# Design review: a minibinder for an FeS cluster biogenesis protein

This site asks a binder to satisfy exposed strand backbone, cover hydrophobic side chains and accommodate nearby charges, all at once. The target is an FeS cluster biogenesis domain-containing protein from unclassified Chloroflexota, possibly a single domain of it. Every structure and binding effect described here is computed, not measured.

Target sequence: MTISIDNKTETLVTITDEALEQLKQILSEEEGTNLALRIFVQGSRAAMTLDDTEREGDVVMDFDGMRVLVDDESAPYLAGAVISYQNTLMERGFVIENANLPQSGGGCCGGSCGCGGH

Starting binder, 63 residues: SIRLRPFKLEGGVPFFATYDDDDWPEFALDVFRNLYERAKSPKTKRRIAKARRDFKRYIAENQ

The predicted pose of the binder on its target:
Amino acid sequence: MTISIDNKTETLVTITDEALEQLKQILSEEEGTNLALRIFVQGSRAAMTLDDTEREGDVVMDFDGMRVLVDDESAPYLAGAVISYQNTLMERGFVIENANLPQSGGGCCGGSCGCGGH
Amino acid sequence: SIRLRPFKLEGGVPFFATYDDDDWPEFALDVFRNLYERAKSPKTKRRIAKARRDFKRYIAENQ
């Protein structure tokens, strides 16, 4: 249950330089002094928002002074994940890649069955 | 891979969420509810409540 692996910075996820810059810019524009990035992941769905409150069981990470909070239910989905930023003419946003994440809509074999189940 | 898109919520906190199917609004609302119920600070509760309200308005305007 405890995440104690030694990655580069003792962190659950890896954030690319471009993604980190974008996130730090966003936090700097907000009025607040202890804002952190909170990430939720359940299955193939994810959300990120700002939070200034740590909860019991949260995984807390630091990326160049930016705190990242991951709920204990989300942490297994994010273990070893890479967060990157896409800035293309058609899409702008963050992408989370992890071998453990389900790819709904990507595979034809299990997509229909999986969608109906949960 | 999971793709998260930014949603501009007026007067609220930045919010990024999966945008790929019909039930993503329900997922986002559950996230806001969970955050609100677990938040300890009145300041944080107000931020979450505002973000939830702005998100509901965004959904209504995009239906």
């Amino acid at each position: 249950m405890t995440i104690s692996i030694d990655n580069k910075t003792e962190t659950l996820v890896t954030i690319t330089d471009e993604a980190l810059e974008q996130l730090k810019q966003i936090l700097s524009e907000e009025e607040g002094t202890n804002l952190a990035l909170r990430i939720f992941v359940q299955g193939s769905r994810a959300a990120m928002t700002l939070d200034d409150t740590e909860r019991e069981g949260d995984v807390v990470m630091d990326f160049d002074g930016m705190r990242v909070l991951v709920d204990d239910e989300s942490a297994p989905y994010l273990a070893g994940a890479v967060i990157s930023y896409q800035n293309t003419l058609m899409e702008r946003g963050f992408v989370i890649e992890n071998a453990n994440l389900p790819q709904s809509g990507g595979g034809c074999c299990g997509g229909s069955c999986g969608c109906g189940g949960h | 891979s999971i793709r998260l898109r930014p949603f501009k919520l007026e007067g609220g906190v930045p919010f990024f969420a999966t945008y790929d199917d019909d039930d993503w609004p329900e997922f986002a609302l559950d996230v806001f509810r969970n955050l609100y119920e677990r938040a300890k600070s009145p300041k944080t509760k107000r931020r979450i409540a505002k973000a939830r309200r702005d998100f509901k308005r965004y959904i209504a305007e995009n239906q």

In the starting model, binder Ile2 and Leu4 pair with the backbone of target Ile96 and Phe94, while binder Phe16 and Thr18 pair with target Met48 and Ala46. The binder's first helix lies across target Phe40 and reaches Arg55.

## The helices near target Thr53 and Arg55

Step 1. The likely effect of p.Lys40Arg with p.Lys43Arg is that binding gets neither stronger nor weaker. Binder loop residue 40 rests against target Thr53 either way, and residue 43, in the second helix, finds no lasting partner. The starting design remains the current lead.

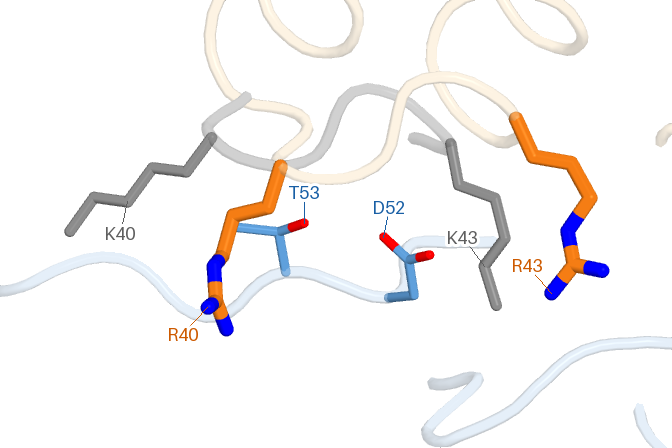
Swaps p.Lys40Arg and p.Lys43Arg with target Asp52 and Thr53, showing old side chains in gray, new ones in orange and target residues in blue. Each close-up shows one of several predicted models, with close polar atoms joined by dashes; the text counts only contacts that most of the models share.

Step 2. The p.Asn34Asp, p.Arg38His form is predicted to grip the target more tightly. Both first-helix positions face target Arg55. At binder position 34, a hydrogen bond becomes a salt bridge; at 38, histidine keeps the packing and offers a hydrogen bond in place of a like charge. Better charge matching plausibly explains the gain, and both swaps carry forward.

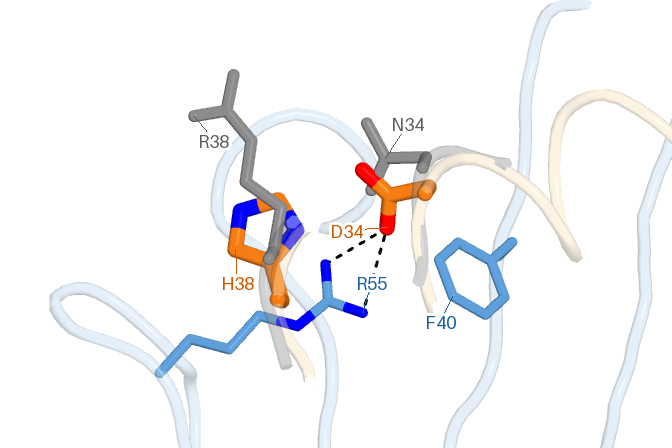
Swaps p.Asn34Asp and p.Arg38His with target Phe40 and Arg55.

## The strands and outlying loops

Step 3. With p.Arg3Phe and p.Pro25Arg, the binder is modelled as binding about as strongly as the current lead. Its N-terminal residue 3 trades a salt bridge to target Glu91 for packing against Arg92, Gly93 and Val95, while binder Leu4 loses its packing against target Phe94. Binder helix position 25 stays unengaged. Gains and losses may cancel; neither swap is kept.

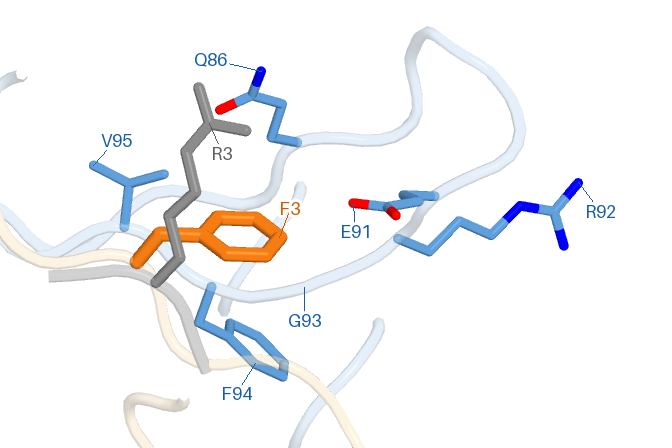
Swap p.Arg3Phe with target Gln86 and Glu91 through Val95.

Step 4. Swap p.Ala17Val is expected to leave the complex essentially unchanged. In the binder's second strand, alanine only grazes target Ala46 and Ala47, whereas valine settles against Ala47. That extra contact appears insufficient, so alanine stays.

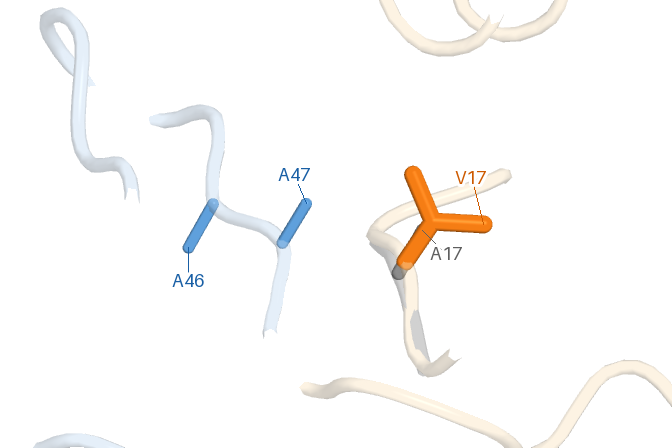
Swap p.Ala17Val with target Ala46 and Ala47.

Step 5. The p.Arg5Trp variant is predicted to bind about as strongly as the current lead. The first-strand arginine merely brushes target Glu91 and Arg92, and tryptophan finds no stable seat despite its size. The swap is dropped.

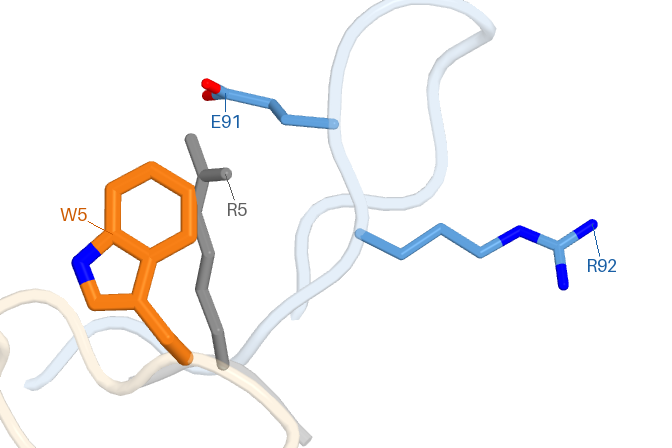
Swap p.Arg5Trp with target Glu91 and Arg92.

Step 6. In the model, p.Gln63Asn looks like neither a better nor a worse binder. Neither amide at the binder's C-terminus engages the target, and the current lead stands.

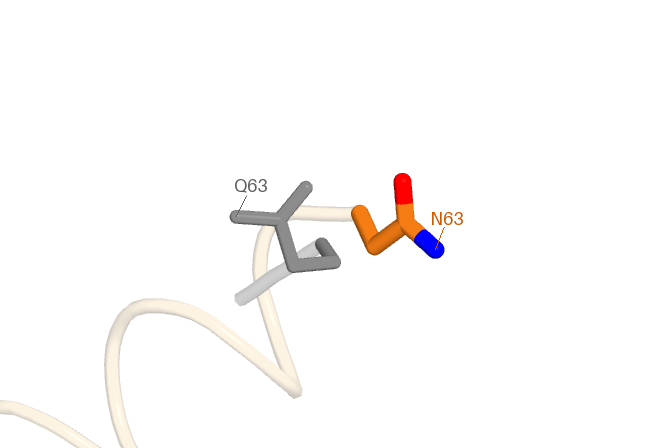
Swap p.Gln63Asn, with no target residue near enough to draw.

Step 7. The likely effect of p.Tyr19Thr is stronger predicted binding. Neither side chain at this loop position, just beyond the binder's second strand, holds a steady target contact, so the contacts do not explain the gain. Thr19 joins the current lead.

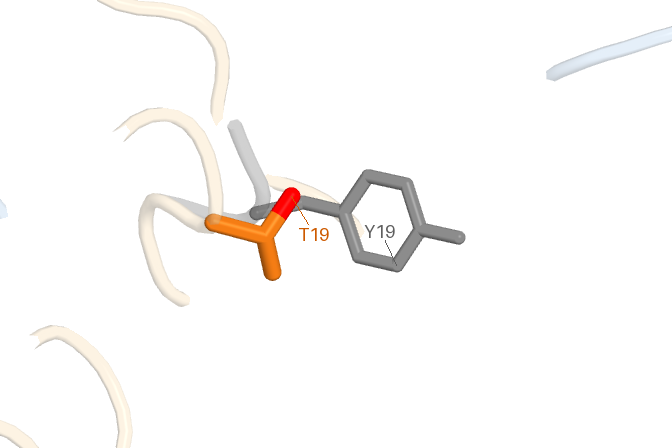
Swap p.Tyr19Thr, with no target residue within drawing range.

## The central strand and its flanks

Step 8. The p.Phe15His, p.Asp34Asn form is predicted to grip less tightly. Binder strand residue 15 gives up packing against target Ala47 and only skims Met48, and neighboring binder Pro14 loses its backbone hydrogen bond to target Thr49. The salt bridge to target Arg55 also reverts to a hydrogen bond. Lost packing or lost charge could be responsible; neither swap is kept.

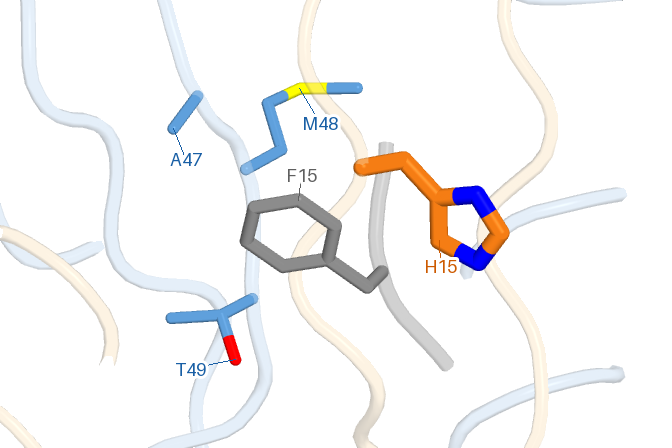
Swap p.Phe15His with target Ala47, Met48 and Thr49.

Step 9. With p.Pro14Ala and p.Asp21Ile, computed binding roughly matches the current lead. The smaller strand residue keeps target Thr49 and Leu50 but releases Ile26 and Glu30. Binder loop residue 21 exchanges its salt bridge with target Arg45 for packing, and binder Phe27 loses target Ala47. These losses seem tolerable, but the swaps are set aside.

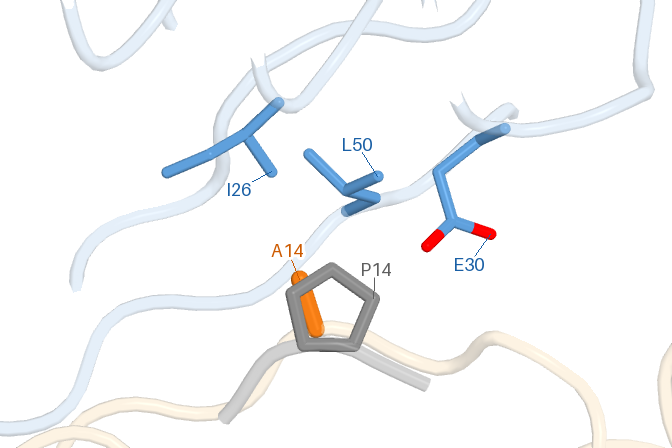
Swap p.Pro14Ala with target Ile26, Glu30 and Leu50.

Step 10. Alone, p.Arg3Phe is expected to leave the complex about as stable as before. A hydrogen bond to target Gln86 gives way to ring packing against Gln86, Glu91, Arg92 and Gly93, and binder Thr18 gains packing against target Ala46. The trade appears even, and arginine stays.

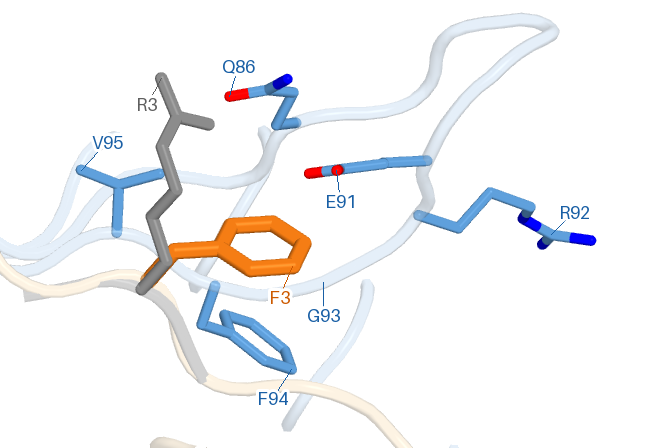
Swap p.Arg3Phe beside target Gln86 and Glu91 through Val95.

Step 11. The p.Pro6Glu, p.His38Arg variant probably binds about as strongly, according to the model. Binder first-strand residue 6 loses faint contact with target Arg92 and Gly93. Restoring binder Arg38 replaces the hydrogen bond to target Arg55 with a nearby like charge. This tolerance hints that binder Asp34 matters more in step 2, though neither swap is isolated. The current lead stands.

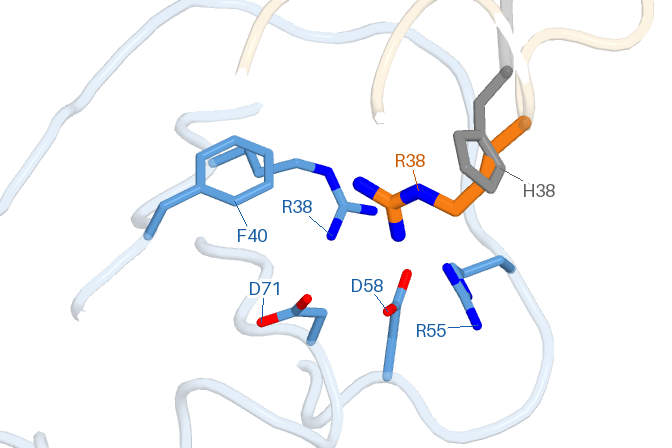
Binder swap p.His38Arg with the target's Arg38, Phe40, Arg55, Asp58 and Asp71.

Step 12. The p.Pro14Ile, p.Ala17Val variant looks like a better binder in the model. Binder Ile14 lies against target Ile26 and Leu50 and retains the backbone bond to Thr49, though not proline's contact with Glu30. Binder Val17 meets target Ala47 as binder Leu4 leaves it. Branched hydrophobic side chains suit both a strand and these nonpolar partners. Since valine alone is neutral in step 4, isoleucine or the combination probably supplies the gain. Both carry forward.

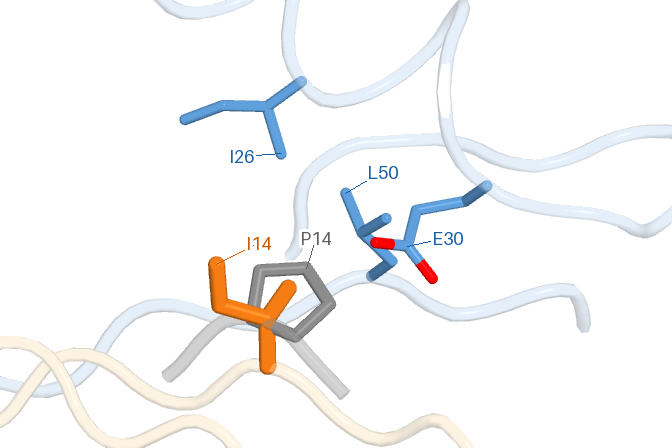
Swap p.Pro14Ile with target Ile26, Glu30 and Leu50.

Step 13. The likely effect of p.Thr18Trp with p.Asp34Glu is far weaker predicted binding. Glutamate preserves the salt bridge to target Arg55, but loop residue 18 loses its backbone pairing with target Ala46 and its packing against Arg45. Binder Ile14 loses target Ile26, Thr49 and Leu50, while binder Phe15 picks up target Ile26, Phe94 and the Met48 backbone. This suggests that bulky tryptophan pushes the strand out of register, although glutamate's part is not separated. Both are discarded.

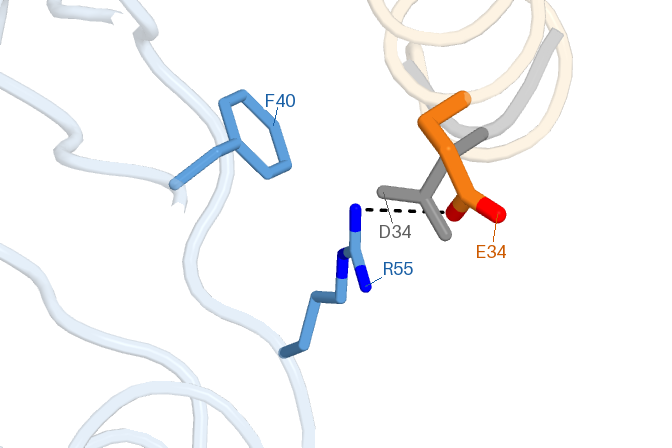
Swap p.Asp34Glu with target Phe40 and Arg55.

## The helical face, N-terminus and acidic loop

Step 14. The p.Phe27His, p.Arg47Glu form is predicted to grip far less tightly, and the model cannot place it reliably. In the current lead, first-helix Phe27 covers target Gln42, Arg45, Ala46 and Ala47, while second-helix Arg47 grazes target Glu31. A more polar ring or a new charge repulsion could be at fault. Neither swap is kept.

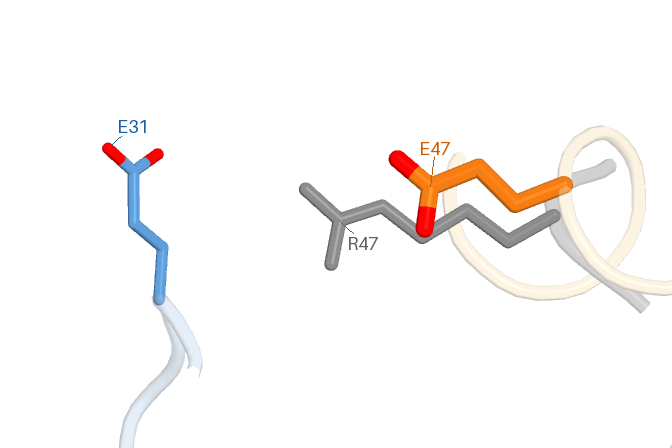
Swap p.Arg47Glu with target Glu31, the variant overlaid on the earlier design's pose.

Step 15. With p.Ile2Pro and p.Arg3Phe, the binder is computed to bind more strongly than the current lead. Proline keeps the backbone bond to target Ile96 and shifts its packing from Ser44 and Ala46 to Ile96 and Glu97. Phenylalanine exchanges polar bonds with target Gln86 and Glu91 for packing along Glu91, Arg92 and Gly93. Binder Leu4 gains target Ala47 and Val95, and binder Thr18 adds packing against target Ala46. Phenylalanine alone is neutral on an earlier lead, so proline may help seat this segment. Both carry forward.

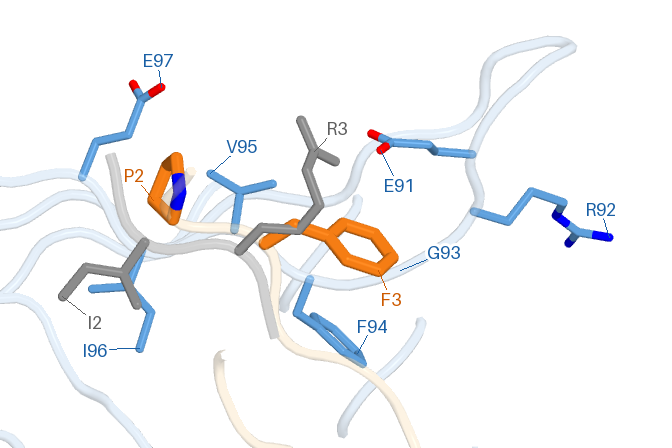
Swaps p.Ile2Pro and p.Arg3Phe with target Glu91 through Glu97.

Step 16. Together, p.Val31Tyr and p.His38Glu are expected to weaken the complex greatly. In the current lead, these first-helix positions meet target Phe40 and Arg55 respectively; the variant has no trustworthy bound arrangement. Tyrosine may be too large, or glutamate may crowd the negative charge of binder Asp34. The causes cannot be separated, and both swaps are dropped.

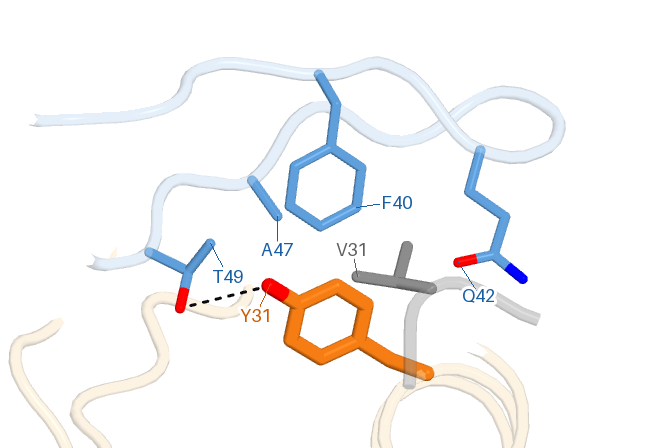
Swap p.Val31Tyr with target Phe40, Gln42, Ala47 and Thr49.

Step 17. The p.Asp21Phe variant is predicted to bind about as strongly. The loop's ring rests against target Ser44 and Arg45 in place of the Arg45 salt bridge, while binder Phe27 loses target Phe40 and Gln42. As in step 9, packing seems able to substitute for charge here. Aspartate stays.

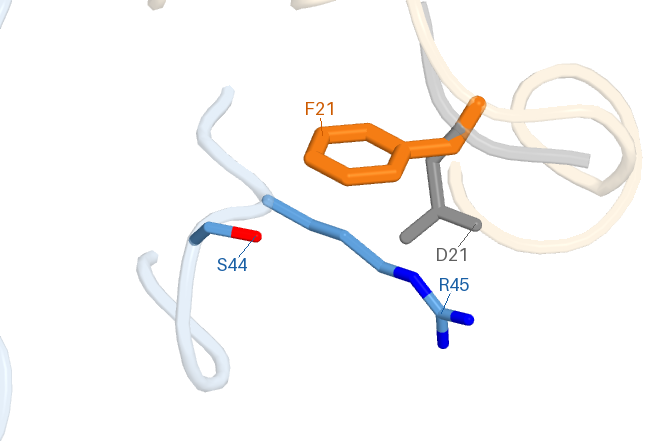
Swap p.Asp21Phe with target Ser44 and Arg45.

## The whole interface

The best design overall comes from step 15 and is predicted to bind far better than the start, with a confidently modelled interface. It carries p.Ile2Pro, p.Arg3Phe, p.Pro14Ile, p.Ala17Val, p.Tyr19Thr, p.Asn34Asp and p.Arg38His.

Final sequence: SPFLRPFKLEGGVIFFVTTDDDDWPEFALDVFRDLYEHAKSPKTKRRIAKARRDFKRYIAENQ

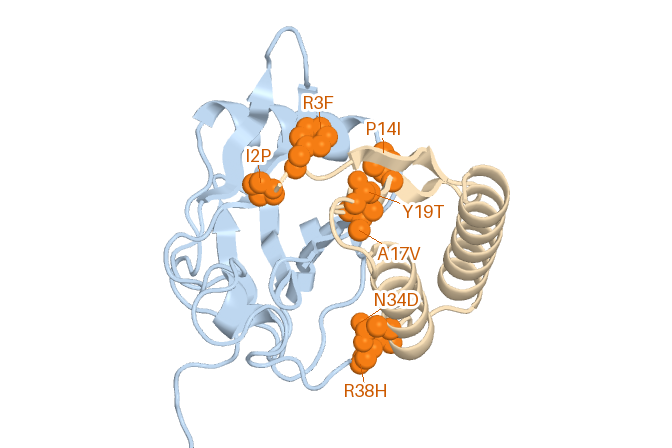
The final complex, with the target pale blue, the binder pale orange and side chains that differ from the start as orange spheres.

The predictions favor intact backbone pairing from binder positions 2, 4, 16 and 18 to target Ile96, Phe94, Met48 and Ala46, surrounded by hydrophobic side chains. On the binder, that means Pro2 with Phe3 and Leu4, Ile14 with Val17, phenylalanines at 15 and 16, and a compact Thr18. The exact seat of Ile14 is uncertain, since the final model puts it against target Glu30. Binder Thr19 is favored for reasons the contacts leave open.

Along the binder's first helix, the predictions favor keeping Phe27, Val31 and Leu35 over target Phe40, with binder Asp34 and His38 facing target Arg55. Binder position 21 accepts acidic or hydrophobic side chains, and the swaps tried at 5, 6, 25, 40, 43 and 63 show no benefit. The combinations most worth avoiding are p.Thr18Trp with p.Asp34Glu, p.Phe27His with p.Arg47Glu, and p.Val31Tyr with p.His38Glu, followed by p.Phe15His with p.Asp34Asn. Each adds much bulk or polarity to the central interface, a plausible but unisolated cause of the predicted losses.